The binder covered a patch of Mesoplasma type III pantothenate kinase formed by two helices and their adjoining loops, where alanine, valine, isoleucine, phenylalanine and proline side chains lie among several lysines.

Target sequence: MKIIQQNYILIDIGNTYTKVYNKQAQLIFRKPTAKIKTIAVELAKLDFDVIVYSKVLNPNCEKIINAFPKPSHDIREIILKNKKKLTVFADIDLNELGTDIALGIVGAISKGHQNFIIIDNGTACTLSVVKNSKFIGVNIYPGWDNLKDHFQQDTQISTTEITHTTQEIGIDTNSALYNGIYKMYWDSLSKDIKKYQQIYQVETCFDVNNEIVLGFQYLLDL

Starting minibinder, 83 residues: DDDDDEDLEDRAERVFRSMEDIFEDDDDDDDDDDENDRLRDEFFEALGKEKVVEWFRKYGFSDSEIERVYERHSRRFARFYGN

The two are predicted to dock like this:
Amino acid sequence: MKIIQQNYILIDIGNTYTKVYNKQAQLIFRKPTAKIKTIAVELAKLDFDVIVYSKVLNPNCEKIINAFPKPSHDIREIILKNKKKLTVFADIDLNELGTDIALGIVGAISKGHQNFIIIDNGTACTLSVVKNSKFIGVNIYPGWDNLKDHFQQDTQISTTEITHTTQEIGIDTNSALYNGIYKMYWDSLSKDIKKYQQIYQVETCFDVNNEIVLGFQYLLDL
Amino acid sequence: DDDDDEDLEDRAERVFRSMEDIFEDDDDDDDDDDENDRLRDEFFEALGKEKVVEWFRKYGFSDSEIERVYERHSRRFARFYGN
Repeated sequence: MKIIQQNYILIDIGNTYTKVYNKQAQLIFRKPTAKIKTIAVELAKLDFDVIVYSKVLNPNCEKIINAFPKPSHDIREIILKNKKKLTVFADIDLNELGTDIALGIVGAISKGHQNFIIIDNGTACTLSVVKNSKFIGVNIYPGWDNLKDHFQQDTQISTTEITHTTQEIGIDTNSALYNGIYKMYWDSLSKDIKKYQQIYQVETCFDVNNEIVLGFQYLLDL
Repeated sequence: DDDDDEDLEDRAERVFRSMEDIFEDDDDDDDDDDENDRLRDEFFEALGKEKVVEWFRKYGFSDSEIERVYERHSRRFARFYGN
């Protein structure tokens, strides 16, 4: 029986947050990954027969999964096992591709996209290009929140709120940051998006939303 | 008899240790011995008897063995099992 037909839950264990989704792709809860006991309490309230998960290299992942006497499946292993069916990745070494990048691309394809750029701005920011349902490549940038938080730590200049301004050059802290680090980051990303839209003739560009969860579900149906 | 109960208790103790492993303080969530105890109690209360039974089945216990474990530990874990 395919996993998609079973009473499964999806656990996305990230470096910062763990997210749990039901079969309807609805977020049940999101908790800091460091709070593994709280996560276990919330999971204990749920009715499921199978765990499907994505993990990072983190000992907390094993503790969360092993807290339950249920069959569990690492989505990374499912991806690698099915590489011949995942024709979108036919031209690359799938062992080199990050699990979340692969999930987002597969999820977007399952929604019917064939030509797109997908942006996932988390701990890192990834820009992935797909043309004619084939993965072309990915660029990796610092994630915006991570970049501005490190900048704040290093300089002691608050980057908590940087708001739009019409000032052409910085005349106070906000306009200095907006015209500096904020525009440096977002204008560079925007220029790269437009560049790859032109080179590969791909108009559709979106930020990742539910594509990771849809990627899980597509893979469970193989 | 006592020999049968002793073997069953050793096997049951392994299951209980597995159920509680996440609440061992390998690390470190500072400052939370009381919170750790509260979360562990909430965990077992949320599981309830049926999920605890499923846990023992994974470790190969028969239904009769599970009933004996439950009876022996019911007073100790009544608040964990919701009764």

All structures and outcomes were computed, not measured, with each effect obtained by comparing predicted interfaces. Each step was made on, and judged against, the best design so far, called the reference. Substitutions always refer to the binder.

## Step 1: F23H

Loop residue Phe23, which lay against target Lys37, became histidine. Predicted binding was much weaker. No reliable complex emerged, so it can only be inferred that the smaller, more polar ring was a poorer partner for the lysine's hydrocarbon stem.

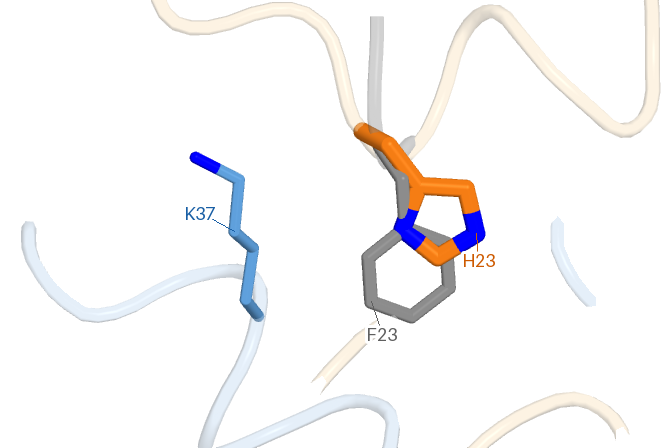
F23H beside target Lys37, with the old side chain in gray, the new one in orange and the target in blue. In every panel, a dashed line is a polar contact in that particular model; the text goes by what most predictions agree on, which may be fewer bonds.

## Step 2: I22F+F23D+L39F

In the binder's loop, Ile22 touched target Ile36 and Ala40, and Phe23 touched target Lys37; in helix 2, Leu39 met target Val41. Replacing all three was predicted to impair binding severely, and the binder could not be placed with confidence. Lost aromatic packing or crowding by the new rings may have been responsible.

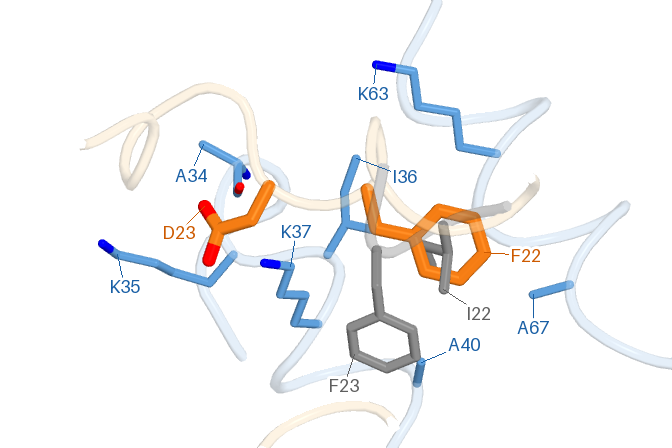
I22F and F23D near target Ile36, Lys37 and Ala40.

## Step 3: D25F+E65Q

Neither Asp25 in the binder's loop nor Glu65 in helix 4 had a persistent target contact. The pair of substitutions was predicted to improve binding and entered the reference. Phe25 settled against target Ile36 and Lys63, and its backbone hydrogen-bonded to target Lys37. Gln65 stayed out of contact, so added nonpolar packing is the likelier explanation, although D25F was never tested alone.

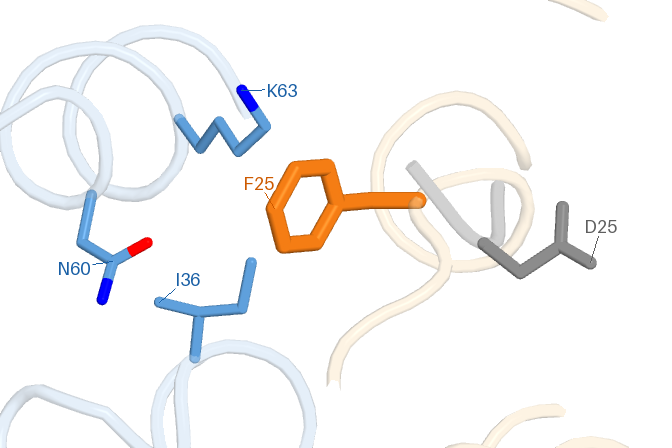
D25F with target Ile36, Asn60 and Lys63.

## Step 4: D29H+F43L+K58R

Loop residue Asp29 touched target Ala34, Phe43 in helix 2 rested on target Ala40, Val41, Ala44 and Phe68, and Lys58 in helix 3 lay near the like-charged target Lys70. The combination was computed to be highly unfavorable and gave no trustworthy pose. Leucine may have underfilled the hydrophobic patch, but the other substitutions could also have contributed.

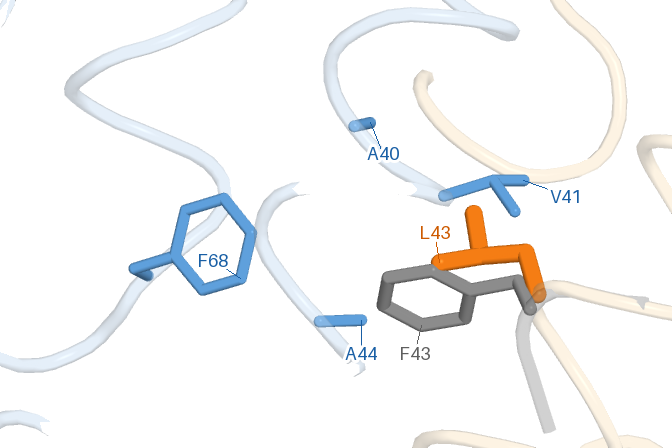
F43L against target Ala40, Val41, Ala44 and Phe68.

## Step 5: W55Q

Glutamine replaced Trp55 of helix 3, whose ring covered target Ala67, Phe68 and Pro69. Predicted binding was stronger, and W55Q was carried forward. Gln55 still touched target Pro69 and hydrogen-bonded to the backbone of target Asn66. Binder Ile22, Leu47 and Glu54 gained packing against target Lys63, Phe68 and Pro69, respectively, while Phe25 lost its backbone hydrogen bond. A slim amide probably suited the exposed backbone at this target helix end better than a bulky ring.

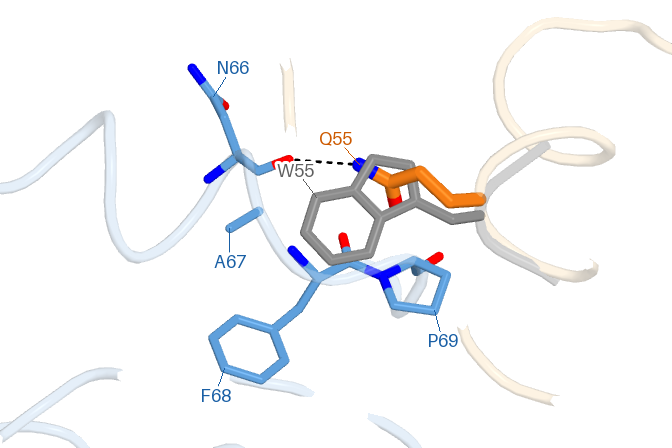
W55Q near target Asn66 through Pro69, with the old binder superimposed on the new pose.

## Step 6: E42R

Glu42 in helix 2 touched target Val41 and formed a salt bridge with target Lys45. Reversing its charge was predicted to impair binding greatly. Arg42 preserved the valine contact but brought a positive charge next to the lysine, presumably turning attraction into repulsion.

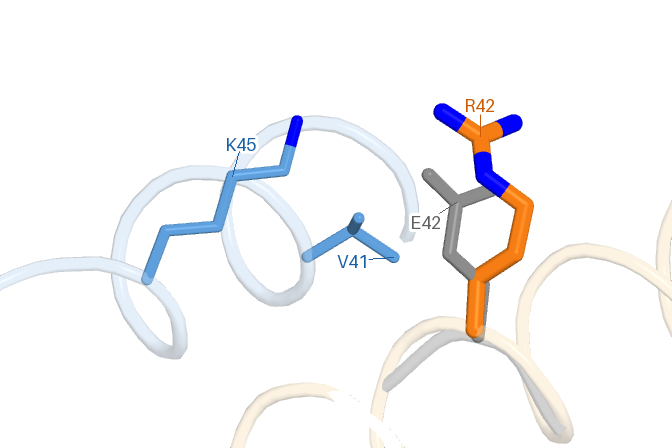
E42R beside target Val41 and Lys45.

## Step 7: Q55F

Phenylalanine replaced Gln55, which bonded to the backbone of target Asn66 and touched target Pro69. Predicted binding was far weaker. The ring covered target Ala67, Phe68 and Pro69, as tryptophan had, but could not supply the hydrogen bond, and binder Lys58 lost its own to the backbone of target Phe68. Polar bonding evidently counted for more here than aromatic surface.

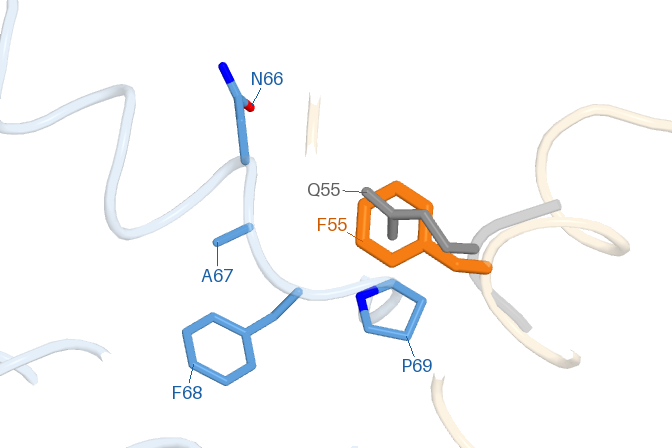
Q55F with target Asn66, Ala67, Phe68 and Pro69.

## Step 8: S18R+D30N

Ser18 in helix 1 grazed target Asn66 and Ala67, and loop residue Asp30 grazed target Lys35. Together the substitutions were computed to be strongly unfavorable. Neither new residue held a contact, although binder Asp21 gained a salt bridge to target Lys63 and Phe25 recovered its backbone bond. The contacts do not explain the loss; a less negative binder may simply have suited this lysine-rich surface less well.

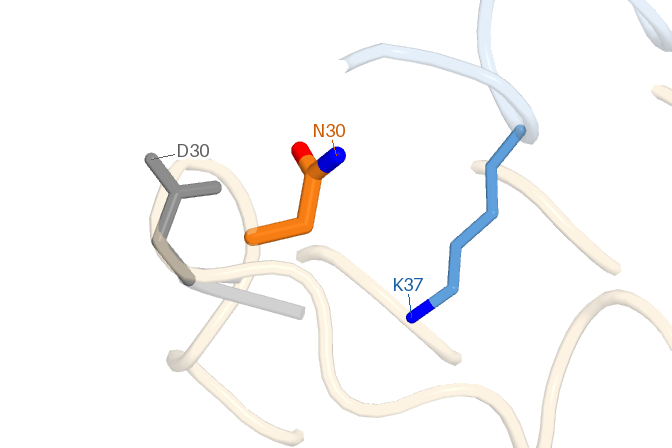
D30N near target Lys37, with the old binder superimposed on the new pose.

## Step 9: F23I+K58I

Isoleucine replaced both Phe23, which leaned on target Lys37, and Lys58, which touched target Pro69 and hydrogen-bonded to the backbone of target Phe68. Predicted binding was much weaker, with no dependable placement of the binder. Isoleucine offers neither a flat ring nor a side-chain hydrogen-bond donor, and either loss could have mattered.

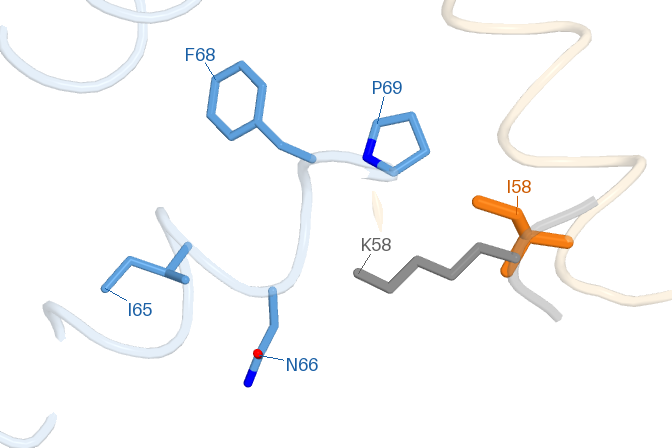
K58I near target Asn66, Phe68 and Pro69.

## Step 10: D27A

Loop residue Asp27 had no lasting contact with the target. Alanine left predicted binding essentially unchanged and was not adopted. It made no contact either, suggesting that this particular charge was dispensable.

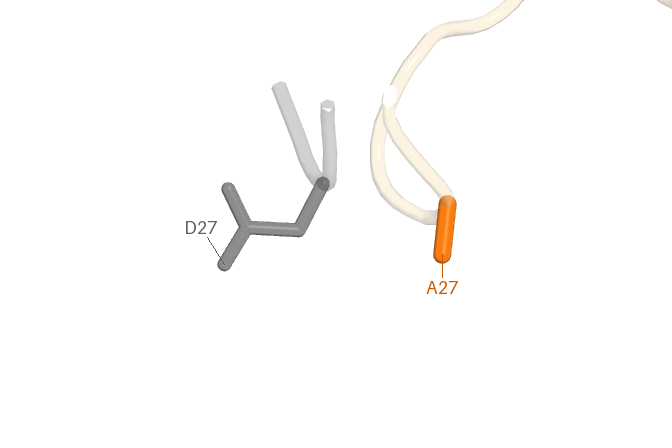
D27A, with the old binder superimposed on the new pose and no target residue near enough to draw.

## Step 11: K51Q

Lys51 in helix 3 hydrogen-bonded to the backbone of target Leu46 and touched target Pro69. Glutamine was computed to be about neutral, and the reference stood. Gln51 kept only the proline contact, and binder Leu47 lost its packing against target Ala44, so neither lost interaction appeared essential.

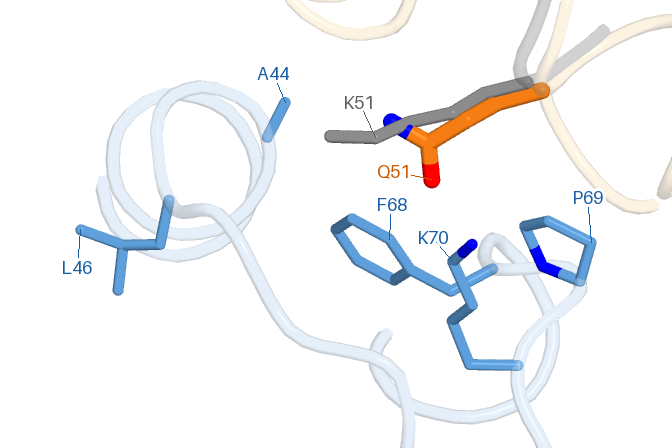
K51Q with target Ala44, Leu46 and Pro69.

## Step 12: S18N+D21L+K58G

In helix 1, Ser18 brushed target Asn66 and Ala67, and Asp21 brushed target Lys63; Lys58 engaged target Phe68 and Pro69. The three substitutions were predicted to impair binding sharply. None of the new residues held a contact, and the packing gained by binder Ile22, Leu47 and Glu54 in step 5 disappeared, though Phe25 regained its backbone bond. Glycine, which removes the side chain and tends to destabilize helices, is a plausible but unproven cause.

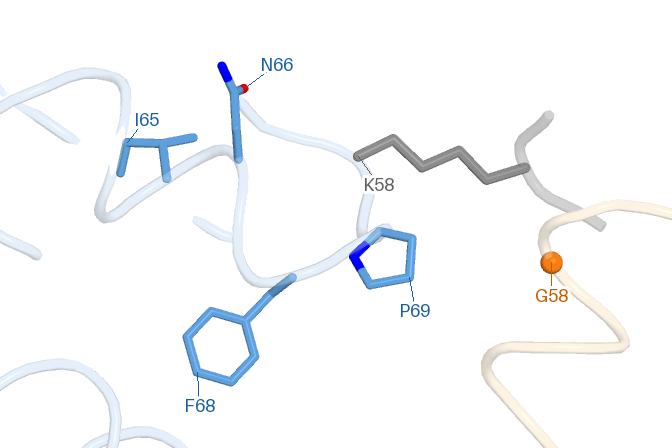
K58G near target Asn66, Phe68 and Pro69.

## Step 13: L39M

Leu39 in helix 2 lay against target Lys37 and Val41. Predicted binding was similar with methionine, so leucine was retained. Met39 touched target Lys37 and Thr38, while binder Phe23 reached target Val41, perhaps compensating for the shift.

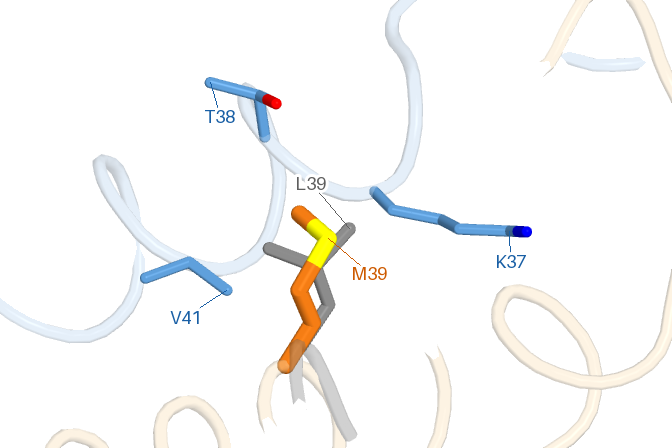
L39M beside target Lys37, Thr38 and Val41.

## Step 14: F23W+E54I+Q55W

Phe23 touched target Lys37, Glu54 formed a salt bridge with target Lys70, and Gln55 bonded to the backbone of target Asn66; the latter two also touched target Pro69. This set was computed to be very unfavorable. Trp23 kept the lysine contact, Ile54 made none, and Trp55 covered target Phe68 and Pro69 without the hydrogen bond. Binder Ile22 and Leu39 also lost packing, while Phe25 regained its backbone bond. Losing polar interactions on helix 3 probably contributed, consistent with steps 5 and 7.

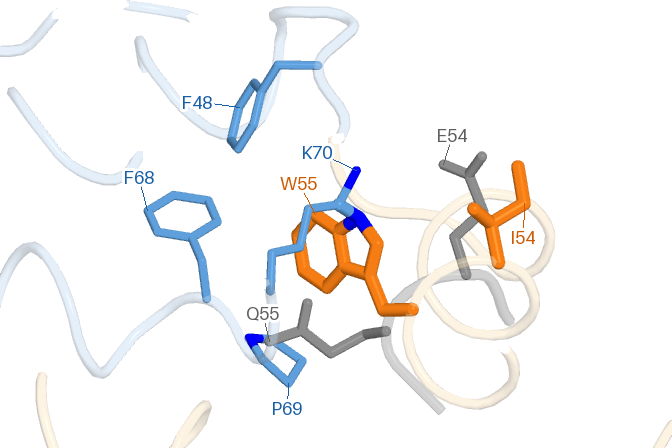
Q55W and E54I near target Phe68, Pro69 and Lys70, with the old binder superimposed on the new pose.

## Step 15: I22V+D31V+K49R

In the loop, Ile22 touched target Ile36, Lys63 and Ile64, and Asp31 formed a salt bridge with target Lys37; Lys49 in helix 3 had no stable contact. The combination was predicted to improve binding and became the reference. Val22 sat against target Ile36 and Ala40, Val31 only skimmed target Lys37, and Arg49 remained out of contact. Binder Phe23 and Asn36 gained packing against target Val41 and Lys37, respectively, Asp26 hydrogen-bonded to target Asn60, and Leu39 left target Lys37. The loop may have settled into a better fit, but no single substitution can be credited.

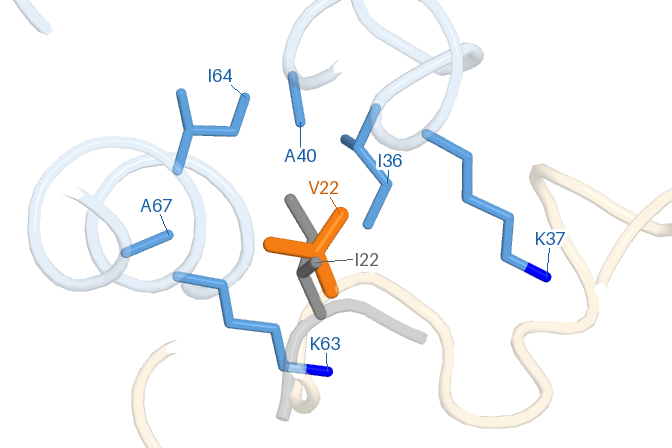
I22V among target Ile36, Ala40, Lys63 and Ile64.

## Step 16: E24S+K51Q

Loop residue Glu24 lightly touched target Lys37, while Lys51 engaged the target's Leu46 backbone and Pro69. Predicted binding hardly changed, and neither substitution was kept. Ser24 skimmed target Lys37 and Lys63, and Gln51 retained only the proline contact. Binder Asp26 lost its bond to target Asn60, apparently at little net cost.

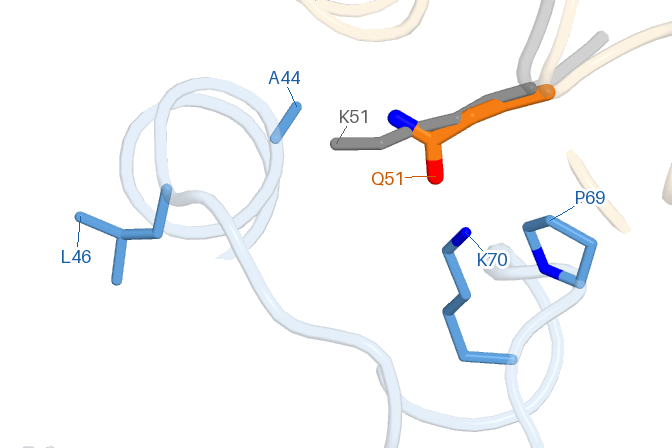
K51Q near target Leu46, Pro69 and Lys70.

## Step 17: K51Q

Lys51, still bonded to the backbone of target Leu46 and touching target Pro69, was replaced on its own. The computed effect was negligible, and lysine stayed. Gln51 again kept the packing without the hydrogen bond, suggesting that the bond added little.

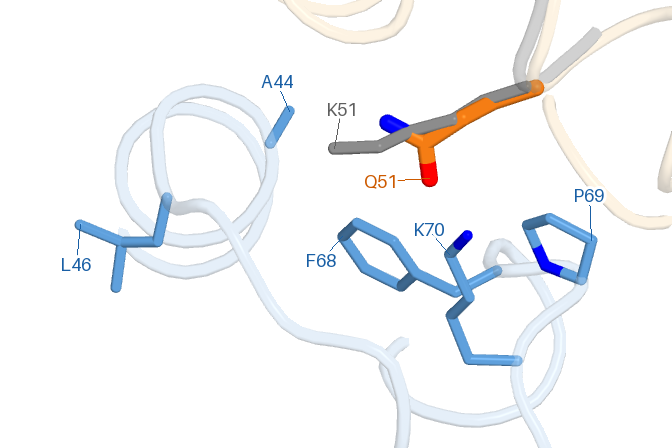
K51Q with target Leu46, Phe68 and Pro69.

## The final design

The best design came from step 15 and carried I22V+D25F+D31V+K49R+W55Q+E65Q. Its predicted binding was far stronger than that of the starting design, and its interface was modelled with confidence.

Final sequence: DDDDDEDLEDRAERVFRSMEDVFEFDDDDDVDDDENDRLRDEFFEALGREKVVEQFRKYGFSDSQIERVYERHSRRFARFYGN

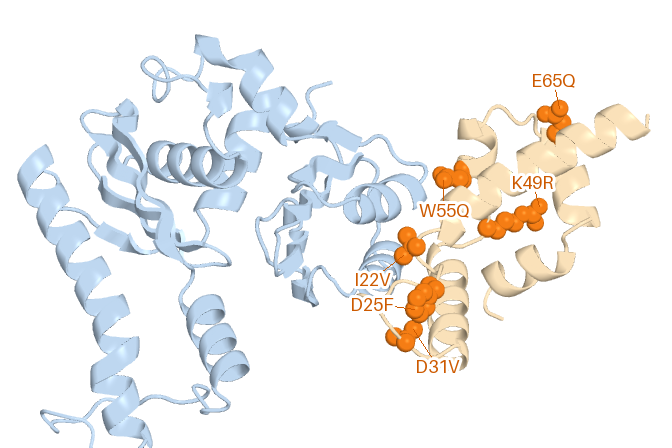
The final complex, with the target in pale blue, the binder in pale orange and side chains that differ from the start as orange spheres.

## What the target wants from a binder

The predictions favored a hydrophobic center, with binder Phe43, Leu39, Ala46 and Leu47 covering the patch around target Ala40, Val41, Ala44 and Phe68. In the binder's loop, they favored a design with Val22 and Phe25 against target Ile36, and Phe23 along target Lys37. Every variant that replaced Phe23 had much weaker predicted binding, although only histidine was tested alone.

Around this center, the predictions favored acidic side chains facing lysines: binder Asp29, Glu42 and Glu54 paired with target Lys35, Lys45 and Lys70, with the clearest evidence for Glu42. They also favored hydrogen-bond donors, binder Gln55 and Lys58, at the backbone of target Asn66 and Phe68. D27A, L39M, K51Q and E24S+K51Q were tolerated. The clearest things to avoid were a positive charge at binder position 42 and an aromatic ring at 55; combinations that replaced Lys58, or that reduced negative charge as S18R+D30N did, were also computed to be strongly unfavorable.